# Designing a nanobody against a bacterial CoA-binding protein

The target is a bacterial CoA-binding protein, or possibly one domain of it.

Target sequence: MNPTEYGLIAVVGVSDNASKYGYKIFRDLLKAGYPVKGVNPKGGFVLGNRLYPSLDEIEKRPDLVITVIPPDATVAVIEQCNKLGIKTVWMQPGSESPAALKKAKLYGIKTVTACFMVQKGVW

The site includes the target's helix residues Y21, K24, R27, V118 and Q119, strand residue T113, and loop residues P93, G94, E96, A114, C115 and W123. The binder is a 116-residue nanobody, numbered sequentially along its chain rather than by an antibody scheme.

Starting binder: QVQLQESGGGLVQAGGSLRLSCVASGRITDSNIMVWFRQAPGKERKFVAAILRGTAWYAESVKGRFTISRDNAKNTVHLQMNSLKPEDTAVYYCHSYDLDKGKKYWGKGTQVTVSS

This is the structural model for those sequences.
């Protein structure tokens, strides 16, 4: 496994609650050695890493965005990806919506509706 | 430590159906992702279907034809495979990831062969 294969990964929906899916994804991407930043509107820290309030605050533009947020919030992330020139978004199961998928297609953003962790062998 | 055992593979004609079962030797809970992968001869192992709690998702090539289900009380996961095609021919592997313990488990696989 080459952890730099996907460039810089941003996980949108990282929580400091260890029982949450976003925490577990972030934890396990860090353990596997992926270059990863976490996004949460409230900021904070998880596992010694700063959480960024939004994608545009990450100094280096992410190459890949993983969403672990309610479907209602995913549309806004797609819009932000378009503004930032981010071309690939993985929506974890339960994070997708018809509106987000339609908008991504309109913007030419590649989407995958699947668990990145399972599909890439991290889990 | 969980051991996974697949069953239900075999030879079937195109258009037919098979039901695969995966029995875990240890307890599986809602903290486990249960996954089916498959590997055709000379090819990389590929994702087929997964289930976490009540949410299932599928590879595009099997959507609408395959259904994954789980019964935590029986430590069992199933893959119902309908409208089988020759390209579904592969060894099918059961996989579990424990989200709390961070541990992976793999079964030994069961052969599915779909004749034209």
């Amino acid at each position: 496994m080459n952890p730099t294969e996907y460039g810089l990964i941003a996980v949108v929906g990282v929580s400091d609650n260890a029982s949450k899916y976003g925490y577990k994804i972030f934890r396990d991407l860090l353990k596997a050695g992926y270059p990863v930043k976490g996004v949460n509107p409230k900021g904070g820290f998880v596992l010694g890493n700063r959480l960024y309030p939004s994608l545009d605050e990450i100094e280096k533009r992410p190459d890949l965005v993983i969403t672990v947020i309610p479907p209602d919030a995913t549309v806004a992330v797609i819009e932000q990806c378009n503004k930032l020139g981010i071309k690939t978004v993985w929506m974890q199961p339960g994070s997708e919506s018809p509106a987000a998928l339609k908008k991504a297609k309109l913007y030419g953003i590649k989407t995958v509706t699947a668990c990145f962790m399972v599909q890439k062998g991290v889990w | 430590q969980v051991q996974l055992q697949e069953s239900g593979g075999g030879l079937v004609q195109a258009g037919g159906s098979l039901r695969l079962s995966c029995v875990a030797s240890g307890r599986i809970t809602d903290s486990n992702i249960m996954v089916w992968f498959r590997q055709a001869p000379g090819k990389e192992r590929k994702f087929v279907a997964a289930i976490l709690r009540g949410t299932a998702w599928y590879a595009e090539s099997v959507k609408g034809r395959f259904t994954i289900s789980r019964d935590n009380a029986k430590n069992t996961v199933h893959l119902q495979m309908n409208s089988l095609k020759p390209e579904d021919t592969a060894v099918y592997y059961c996989h579990s990831y424990d989200l709390d313990k961070g541990k992976k488990y793999w079964g030994k696989g069961t052969q599915v062969t779909v004749s034209s």

Every structure and outcome described here is computed, not measured.

At the start, the binder's I33 and V35 (CDR1) and F47 (framework) gather around target V118. In CDR2, L52 rests on target Y21, and W57 covers target P93, A114 and C115. CDR3 surrounds target W123 and makes polar contacts with target K24, R27 and D28. Each mutant is built from and compared with the parent sequence, the best design up to that point. All mutations are in the binder.

## Mutant 1

Problem: What happens when Y97L replaces a CDR3 tyrosine with leucine?

Solution: The mutation is predicted to strongly destabilize the complex. Y97 lies against target W123 and hydrogen-bonds to target D28; leucine keeps only the packing. The binder's H95, L99 and K104 also lose hydrogen bonds, which suggests a wider loosening of CDR3, although its W57 gains contact with target V118.

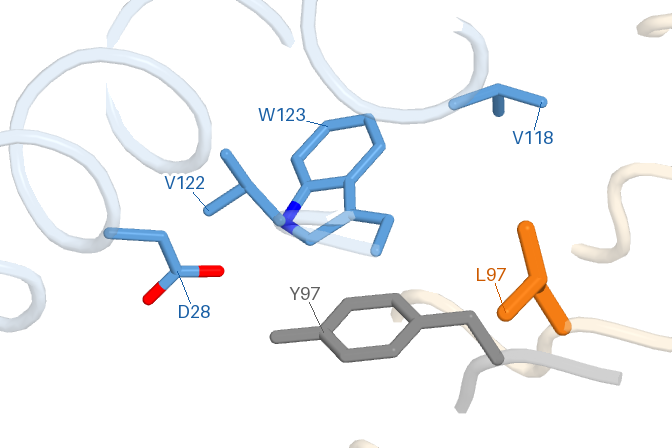
Y97L near target D28, V118 and W123, with the old side chain gray, the new one orange and target residues blue. Throughout, dashed lines are the polar contacts of just the one model drawn; a bond that most other predictions lack is treated as absent in the text.

## Mutant 2

Problem: How does W57V in CDR2 fare together with Y97W in CDR3?

Solution: The predicted effect is strongly negative, and no reliable pose emerges. Valine may be too small to cover target P93, A114 and C115 as W57 does, while tryptophan lacks the hydroxyl that Y97 offers target D28. Either change could be responsible.

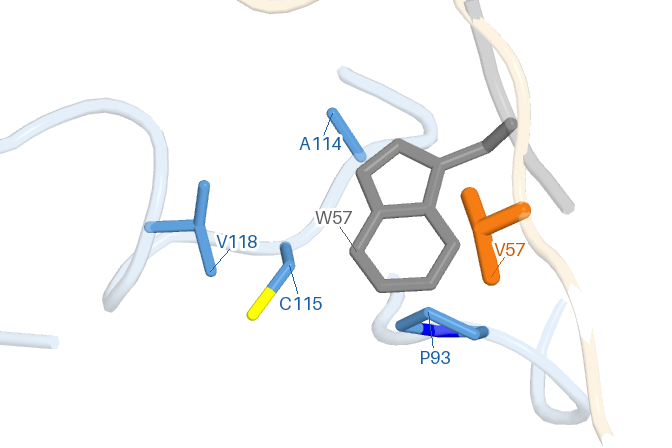
W57V beside target P93, A114, C115 and V118.

## Mutant 3

Problem: G102E adds an acidic side chain to CDR3. What follows?

Solution: The mutation is predicted to stabilize the complex. Glycine has no lasting contact, whereas glutamate lies along target R27 and forms salt bridges with R27 and K31. These attractions apparently outweigh the like charge of nearby target D28. G102E joins the parent sequence.

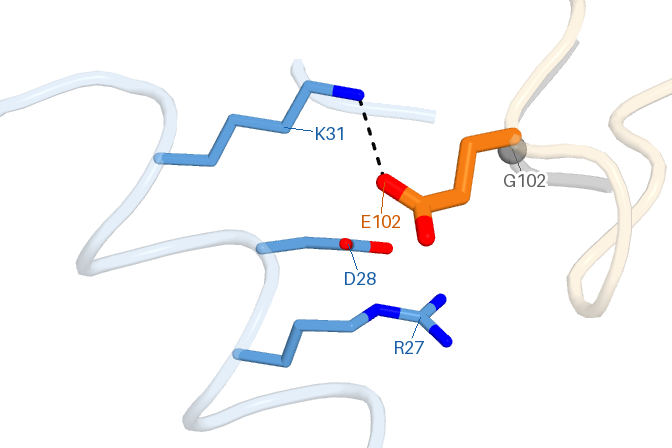
G102E with target R27, D28 and K31.

## Mutant 4

Problem: What does D100Q, which removes a charge from CDR3, do?

Solution: Its predicted effect is negative. D100 forms a salt bridge with target K24, which neutral glutamine only grazes. The binder's H95 also stops packing on target W123, and its L99 loses a backbone hydrogen bond to target R27. In this pose, the charge pair may help hold the loop in place.

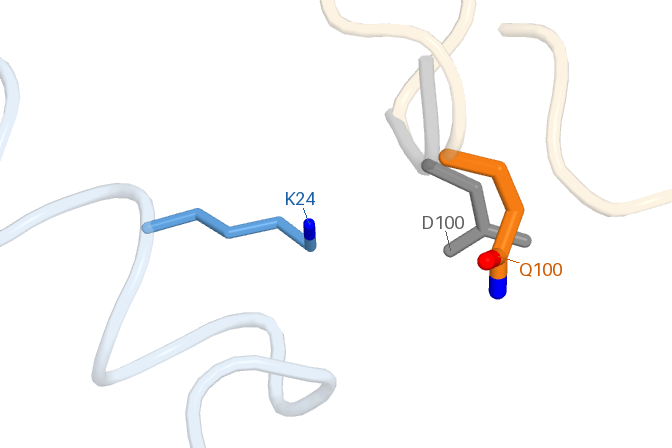
D100Q near target K24, with the old binder superimposed on the new pose.

## Mutant 5

Problem: Y97F keeps the CDR3 ring but removes its hydroxyl. What is the result?

Solution: It is predicted to destabilize the complex. Phenylalanine still packs against target W123 but cannot hydrogen-bond to target D28, and the binder's H95 slips off W123. The hydroxyl appears useful in this parent sequence.

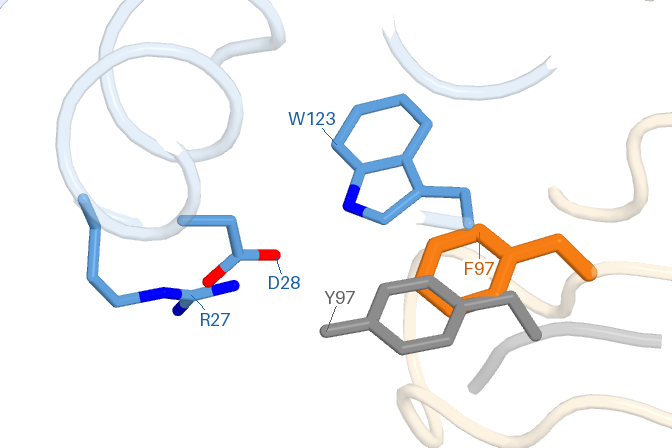
Y97F among target R27, D28 and W123.

## Mutant 6

Problem: L99I moves a side-chain branch in CDR3. Does it matter?

Solution: The predicted effect is negative. Isoleucine retains leucine's packing on target K24 and W123 and its backbone hydrogen bond to target R27, and even reaches target Y21. The contacts do not explain the decline.

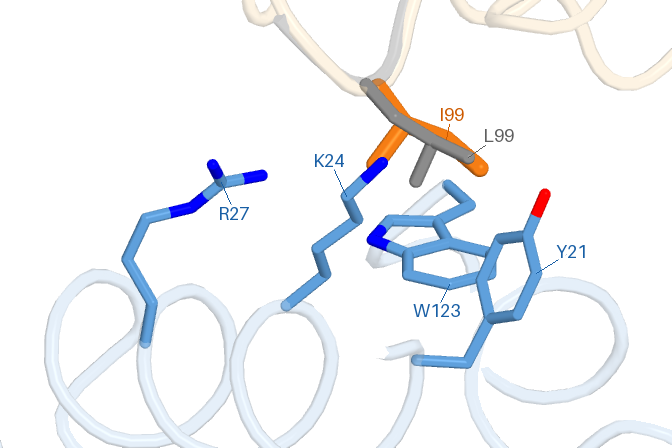
L99I with target Y21, K24, R27 and W123.

## Mutant 7

Problem: What comes of combining L52S in CDR2 with Y97Q in CDR3?

Solution: The pair is predicted to destabilize the complex greatly, leaving its arrangement uncertain. L52 and Y97 pack on the aromatic target residues Y21 and W123, respectively. Smaller, polar replacements probably cover those rings poorly, though their separate effects are unknown.

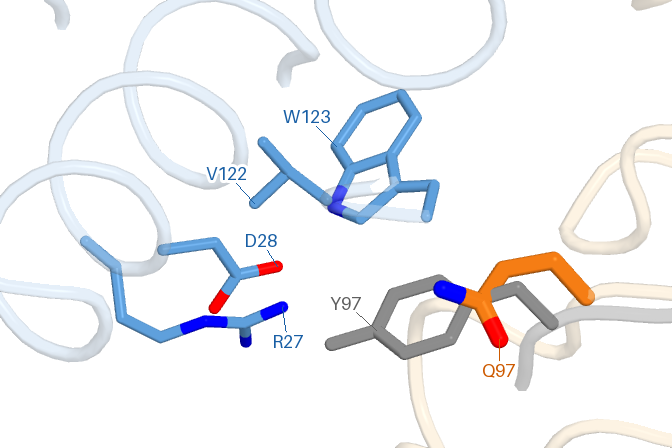
Y97Q near target R27, D28, V122 and W123.

## Mutant 8

Problem: H95P places proline at the base of CDR3. How does the complex respond?

Solution: The predicted effect is large and negative. Histidine packs on target W123 and hydrogen-bonds to its backbone, while proline makes no persistent contact. The binder's K104 switches its hydrogen bond from the backbone of target G121 to that of W123. Proline may also distort the strand leading into the loop.

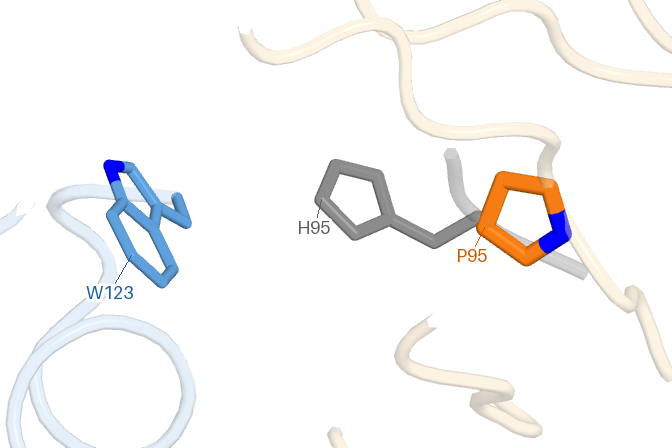
H95P beside target W123.

## Mutant 9

Problem: What is the combined effect of G54E in CDR2 and Y97F and E102V in CDR3?

Solution: They are predicted to destabilize the complex. Valine gives up E102's salt bridges to target R27 and K31, and phenylalanine again loses the hydrogen bond to target D28. Position 54 has no regular contact before or after. The lost polar interactions are a plausible cause.

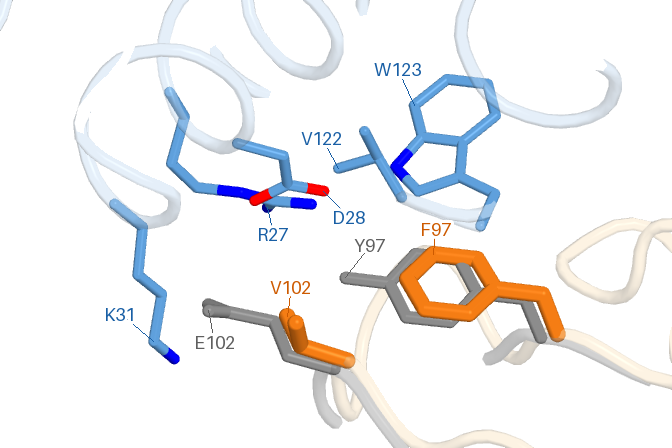
E102V and Y97F with target R27, D28, K31 and W123.

## Mutant 10

Problem: How does the binder fare with G54E in CDR2 and Y97L in CDR3?

Solution: The predicted effect is positive, and both mutations enter the parent sequence. L97 keeps the packing on target W123 without the bond to D28, and E54 makes no sustained contact, but the pose shifts. The binder's I33 now meets target C115, L52 meets P93, and T55 hydrogen-bonds to E96. Meanwhile its V35 leaves target V118, H95 stops packing on W123, and L99 stops packing on K24.

Y97L alone is strongly unfavorable in mutant 1, which has glycine at both 54 and 102. Its value therefore seems to depend on the surrounding sequence and the pose.

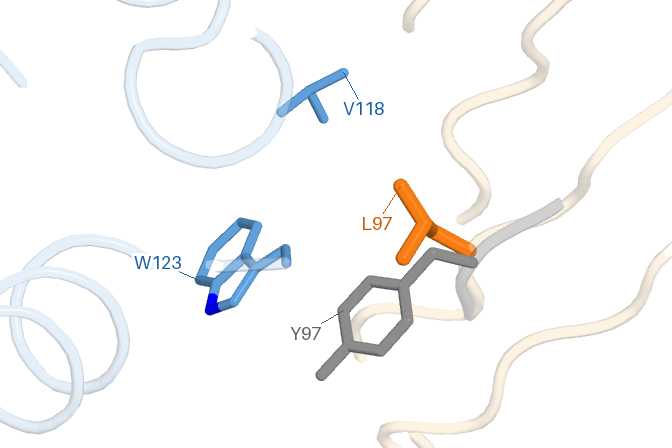
Y97L near target V118 and W123, with the old binder superimposed on the new pose.

## Mutant 11

Problem: A56P introduces proline into CDR2. What changes?

Solution: The predicted effect is neutral, and the parent sequence stands. Neither alanine nor proline holds a contact with the target. The binder's I33 leaves target C115, and its E102 stops packing on target K24 but also moves away from the like-charged D28.

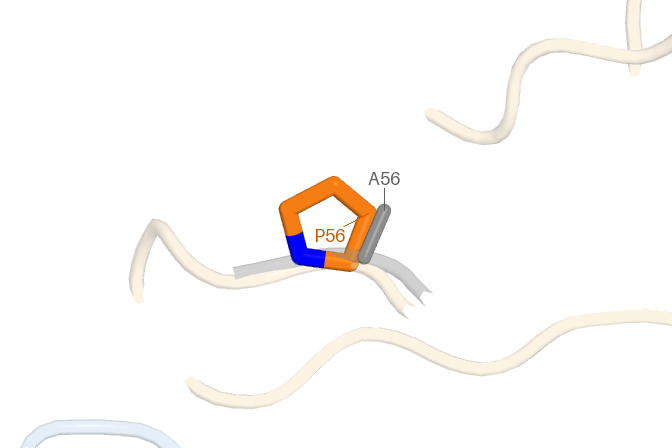
A56P, with no target residue close enough to be drawn.

## Mutant 12

Problem: What happens with R53A in CDR2 plus L97W and L99Y in CDR3?

Solution: This mutant is predicted to destabilize the complex severely and has no dependable pose. R53 has no steady contact to lose, but both leucines pack against target W123, and L99 also against target Y21. Bulky rings may crowd this space, although no mutation is tested separately.

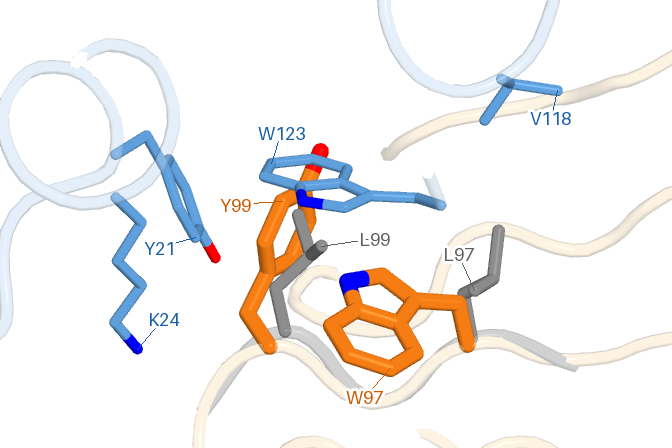
L99Y and L97W near target Y21, K24, V118 and W123, with the mutant superimposed on the parent's pose.

## Mutant 13

Problem: How does I33Q in CDR1 work alongside T55V in CDR2?

Solution: The predicted effect is strongly negative, and the binder cannot be placed with confidence. Glutamine brings a polar amide where I33 packs on the nonpolar target residues C115 and V118. Valine lacks the hydroxyl through which T55 can bond to target E96. Either may contribute.

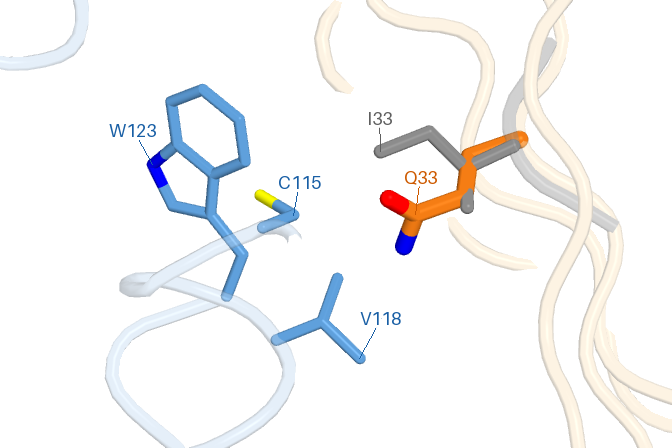
I33Q near target C115, V118 and W123, with the mutant superimposed on the parent's pose.

## Mutant 14

Problem: What results from S31L in CDR1 with W57I in CDR2?

Solution: They are predicted to destabilize the complex greatly, with no trustworthy pose. S31 makes no regular contact, whereas W57 spans target P93, A114, C115 and Q119 and hydrogen-bonds to Q119. Isoleucine has neither the broad ring nor its hydrogen-bond donor, making W57I the likelier cause, though S31L cannot be excluded.

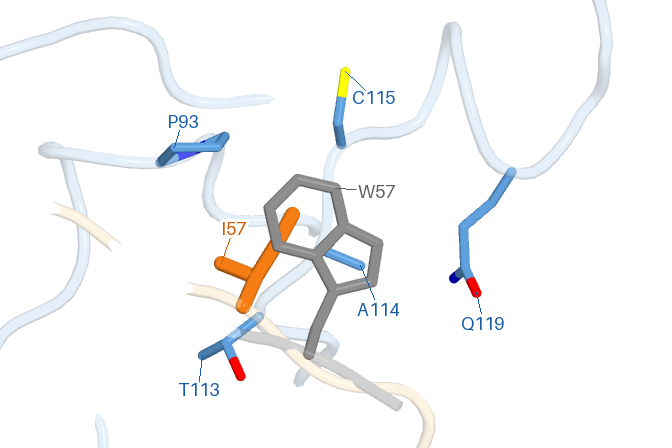
W57I with target P93, A114, C115 and Q119.

## Mutant 15

Problem: D30L changes CDR1, while L97V and L99S shrink CDR3 side chains. What is the outcome?

Solution: The predicted effect is sharply negative. V97 and S99 still touch target W123, but position 99 loses its packing on target Y21 and its backbone bond to K24. Position 30 stays out of contact. The binder's I33, L52 and T55 lose the contacts gained in mutant 10, while V35 returns to target V118 and D100 pairs again with target K24. Smaller side chains may support the shifted pose poorly.

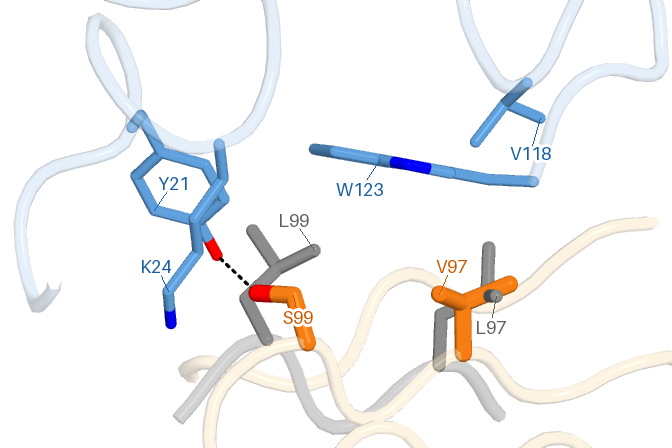
L99S and L97V with target Y21, K24, V118 and W123.

## Mutant 16

Problem: What do D30N in CDR1 and L97S and D100Y in CDR3 do together?

Solution: They are predicted to strongly destabilize the complex. S97 still meets target W123 but offers less nonpolar surface than leucine. N30 only brushes target Y21, and Y100 loses aspartate's marginal contact with target K24. The binder's contacts from mutant 10 disappear again, and regaining others, such as E102's salt bridge with target K31, apparently fails to compensate.

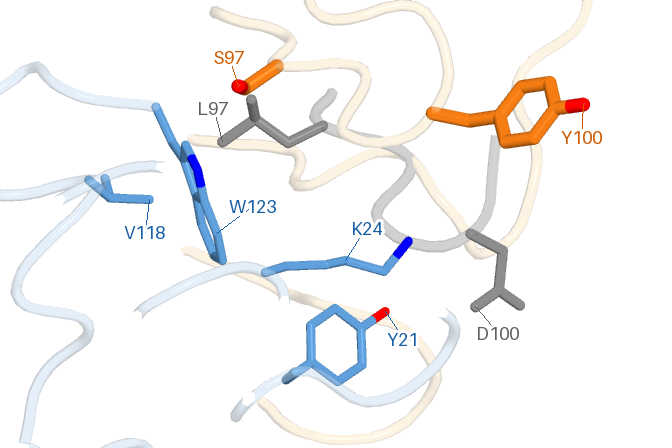
L97S and D100Y near target Y21, K24, V118 and W123.

## Mutant 17

Problem: How does T55R in CDR2 fare with L97P and E102P in CDR3?

Solution: The predicted effect is strongly negative, and the pose is unresolved. Arginine replaces a compact threonine that contacts target P93 and E96. The prolines replace the leucine on target W123 and the glutamate paired with target K24 and R27, and may also deform CDR3. These effects cannot be separated.

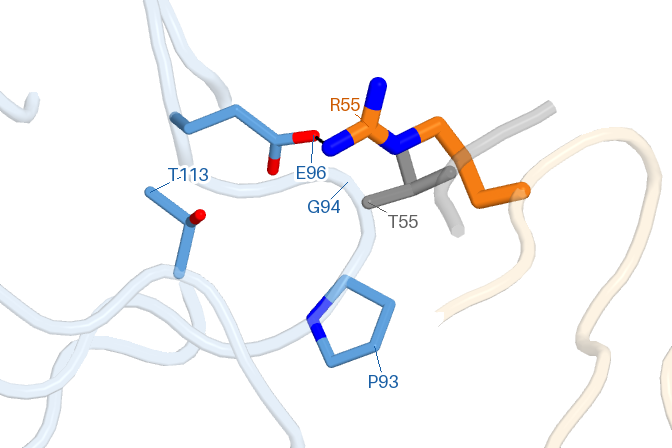
T55R beside target P93, G94, E96 and T113.

## Mutant 18

Problem: L97Y and E102G restore starting residues in CDR3, and K103E reverses a neighboring charge. What follows?

Solution: The combination is predicted to destabilize the complex. Y97 recovers its hydrogen bond to target D28, but G102 forfeits the salt bridges to target K24 and R27. Position 103 has no lasting contact either way. The pose shifts, restoring starting contacts of the binder's V35 and L99 and losing the newer ones of I33, L52 and T55. The exchange appears unfavorable overall.

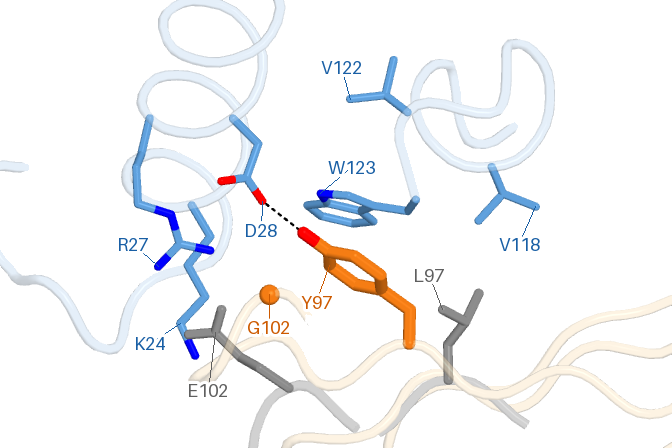
L97Y and E102G with target K24, R27, D28 and W123.

## Mutant 19

Problem: What is the effect of T55Y and A56P in CDR2 together with D100E in CDR3?

Solution: They are predicted to stabilize the complex, and all three join the parent sequence. Y55 gives up threonine's hydrogen bond to target E96 but packs across target P93 and G94, a plausible resting place for a flat ring. The binder's W57 gains target V118, while I33 and E102 lose the same contacts as in mutant 11. Neither P56 nor E100 makes a steady contact. Since A56P alone is neutral, Y55 is an attractive explanation, but it is not isolated.

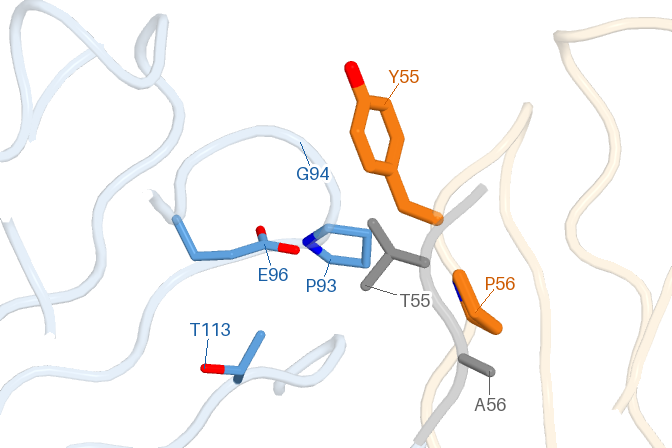
T55Y and A56P near target P93, G94, E96 and T113.

## The final design

Mutant 19 is the best overall, carrying G54E, T55Y, A56P, Y97L, D100E and G102E. Its interface is modelled with confidence, and it is predicted to form a far more stable complex than the starting binder.

Final binder: QVQLQESGGGLVQAGGSLRLSCVASGRITDSNIMVWFRQAPGKERKFVAAILREYPWYAESVKGRFTISRDNAKNTVHLQMNSLKPEDTAVYYCHSLDLEKEKKYWGKGTQVTVSS

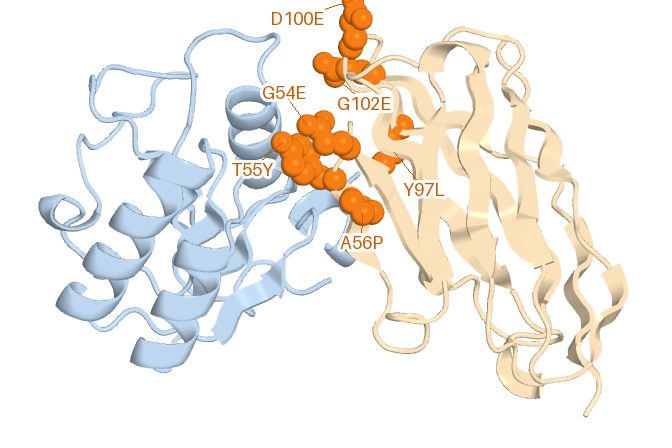
The final complex, with the target pale blue, the binder pale orange and side chains that differ from the start shown as orange spheres.

## What this target wants from a binder

The predictions favor a largely nonpolar interface with an acidic edge. The binder's W57 and Y55 lay aromatic rings around target P93, and W57 extends to A114, C115, V118 and Q119. Its I33 and F47 cover target V118, while L52 bridges target Y21 and P93. Leucines at binder positions 97 and 99 pack on target W123, joined by I33 and K104. Leucine at 97 is favored only in the context of the shifted pose; in the earlier pose, tyrosine bonded to target D28 does better.

The clearest single predicted gain is glutamate at binder position 102, facing the basic patch of target K24, R27 and K31. Aspartate at 100 appears useful while it pairs with target K24.

The predictions argue against proline at binder position 95 and isoleucine at 99. With less certainty, because the mutations come in groups, they also disfavor shrinking W57, making positions 33 or 52 polar, replacing the CDR3 leucines with much smaller or bulkier residues, and removing the charge at 102.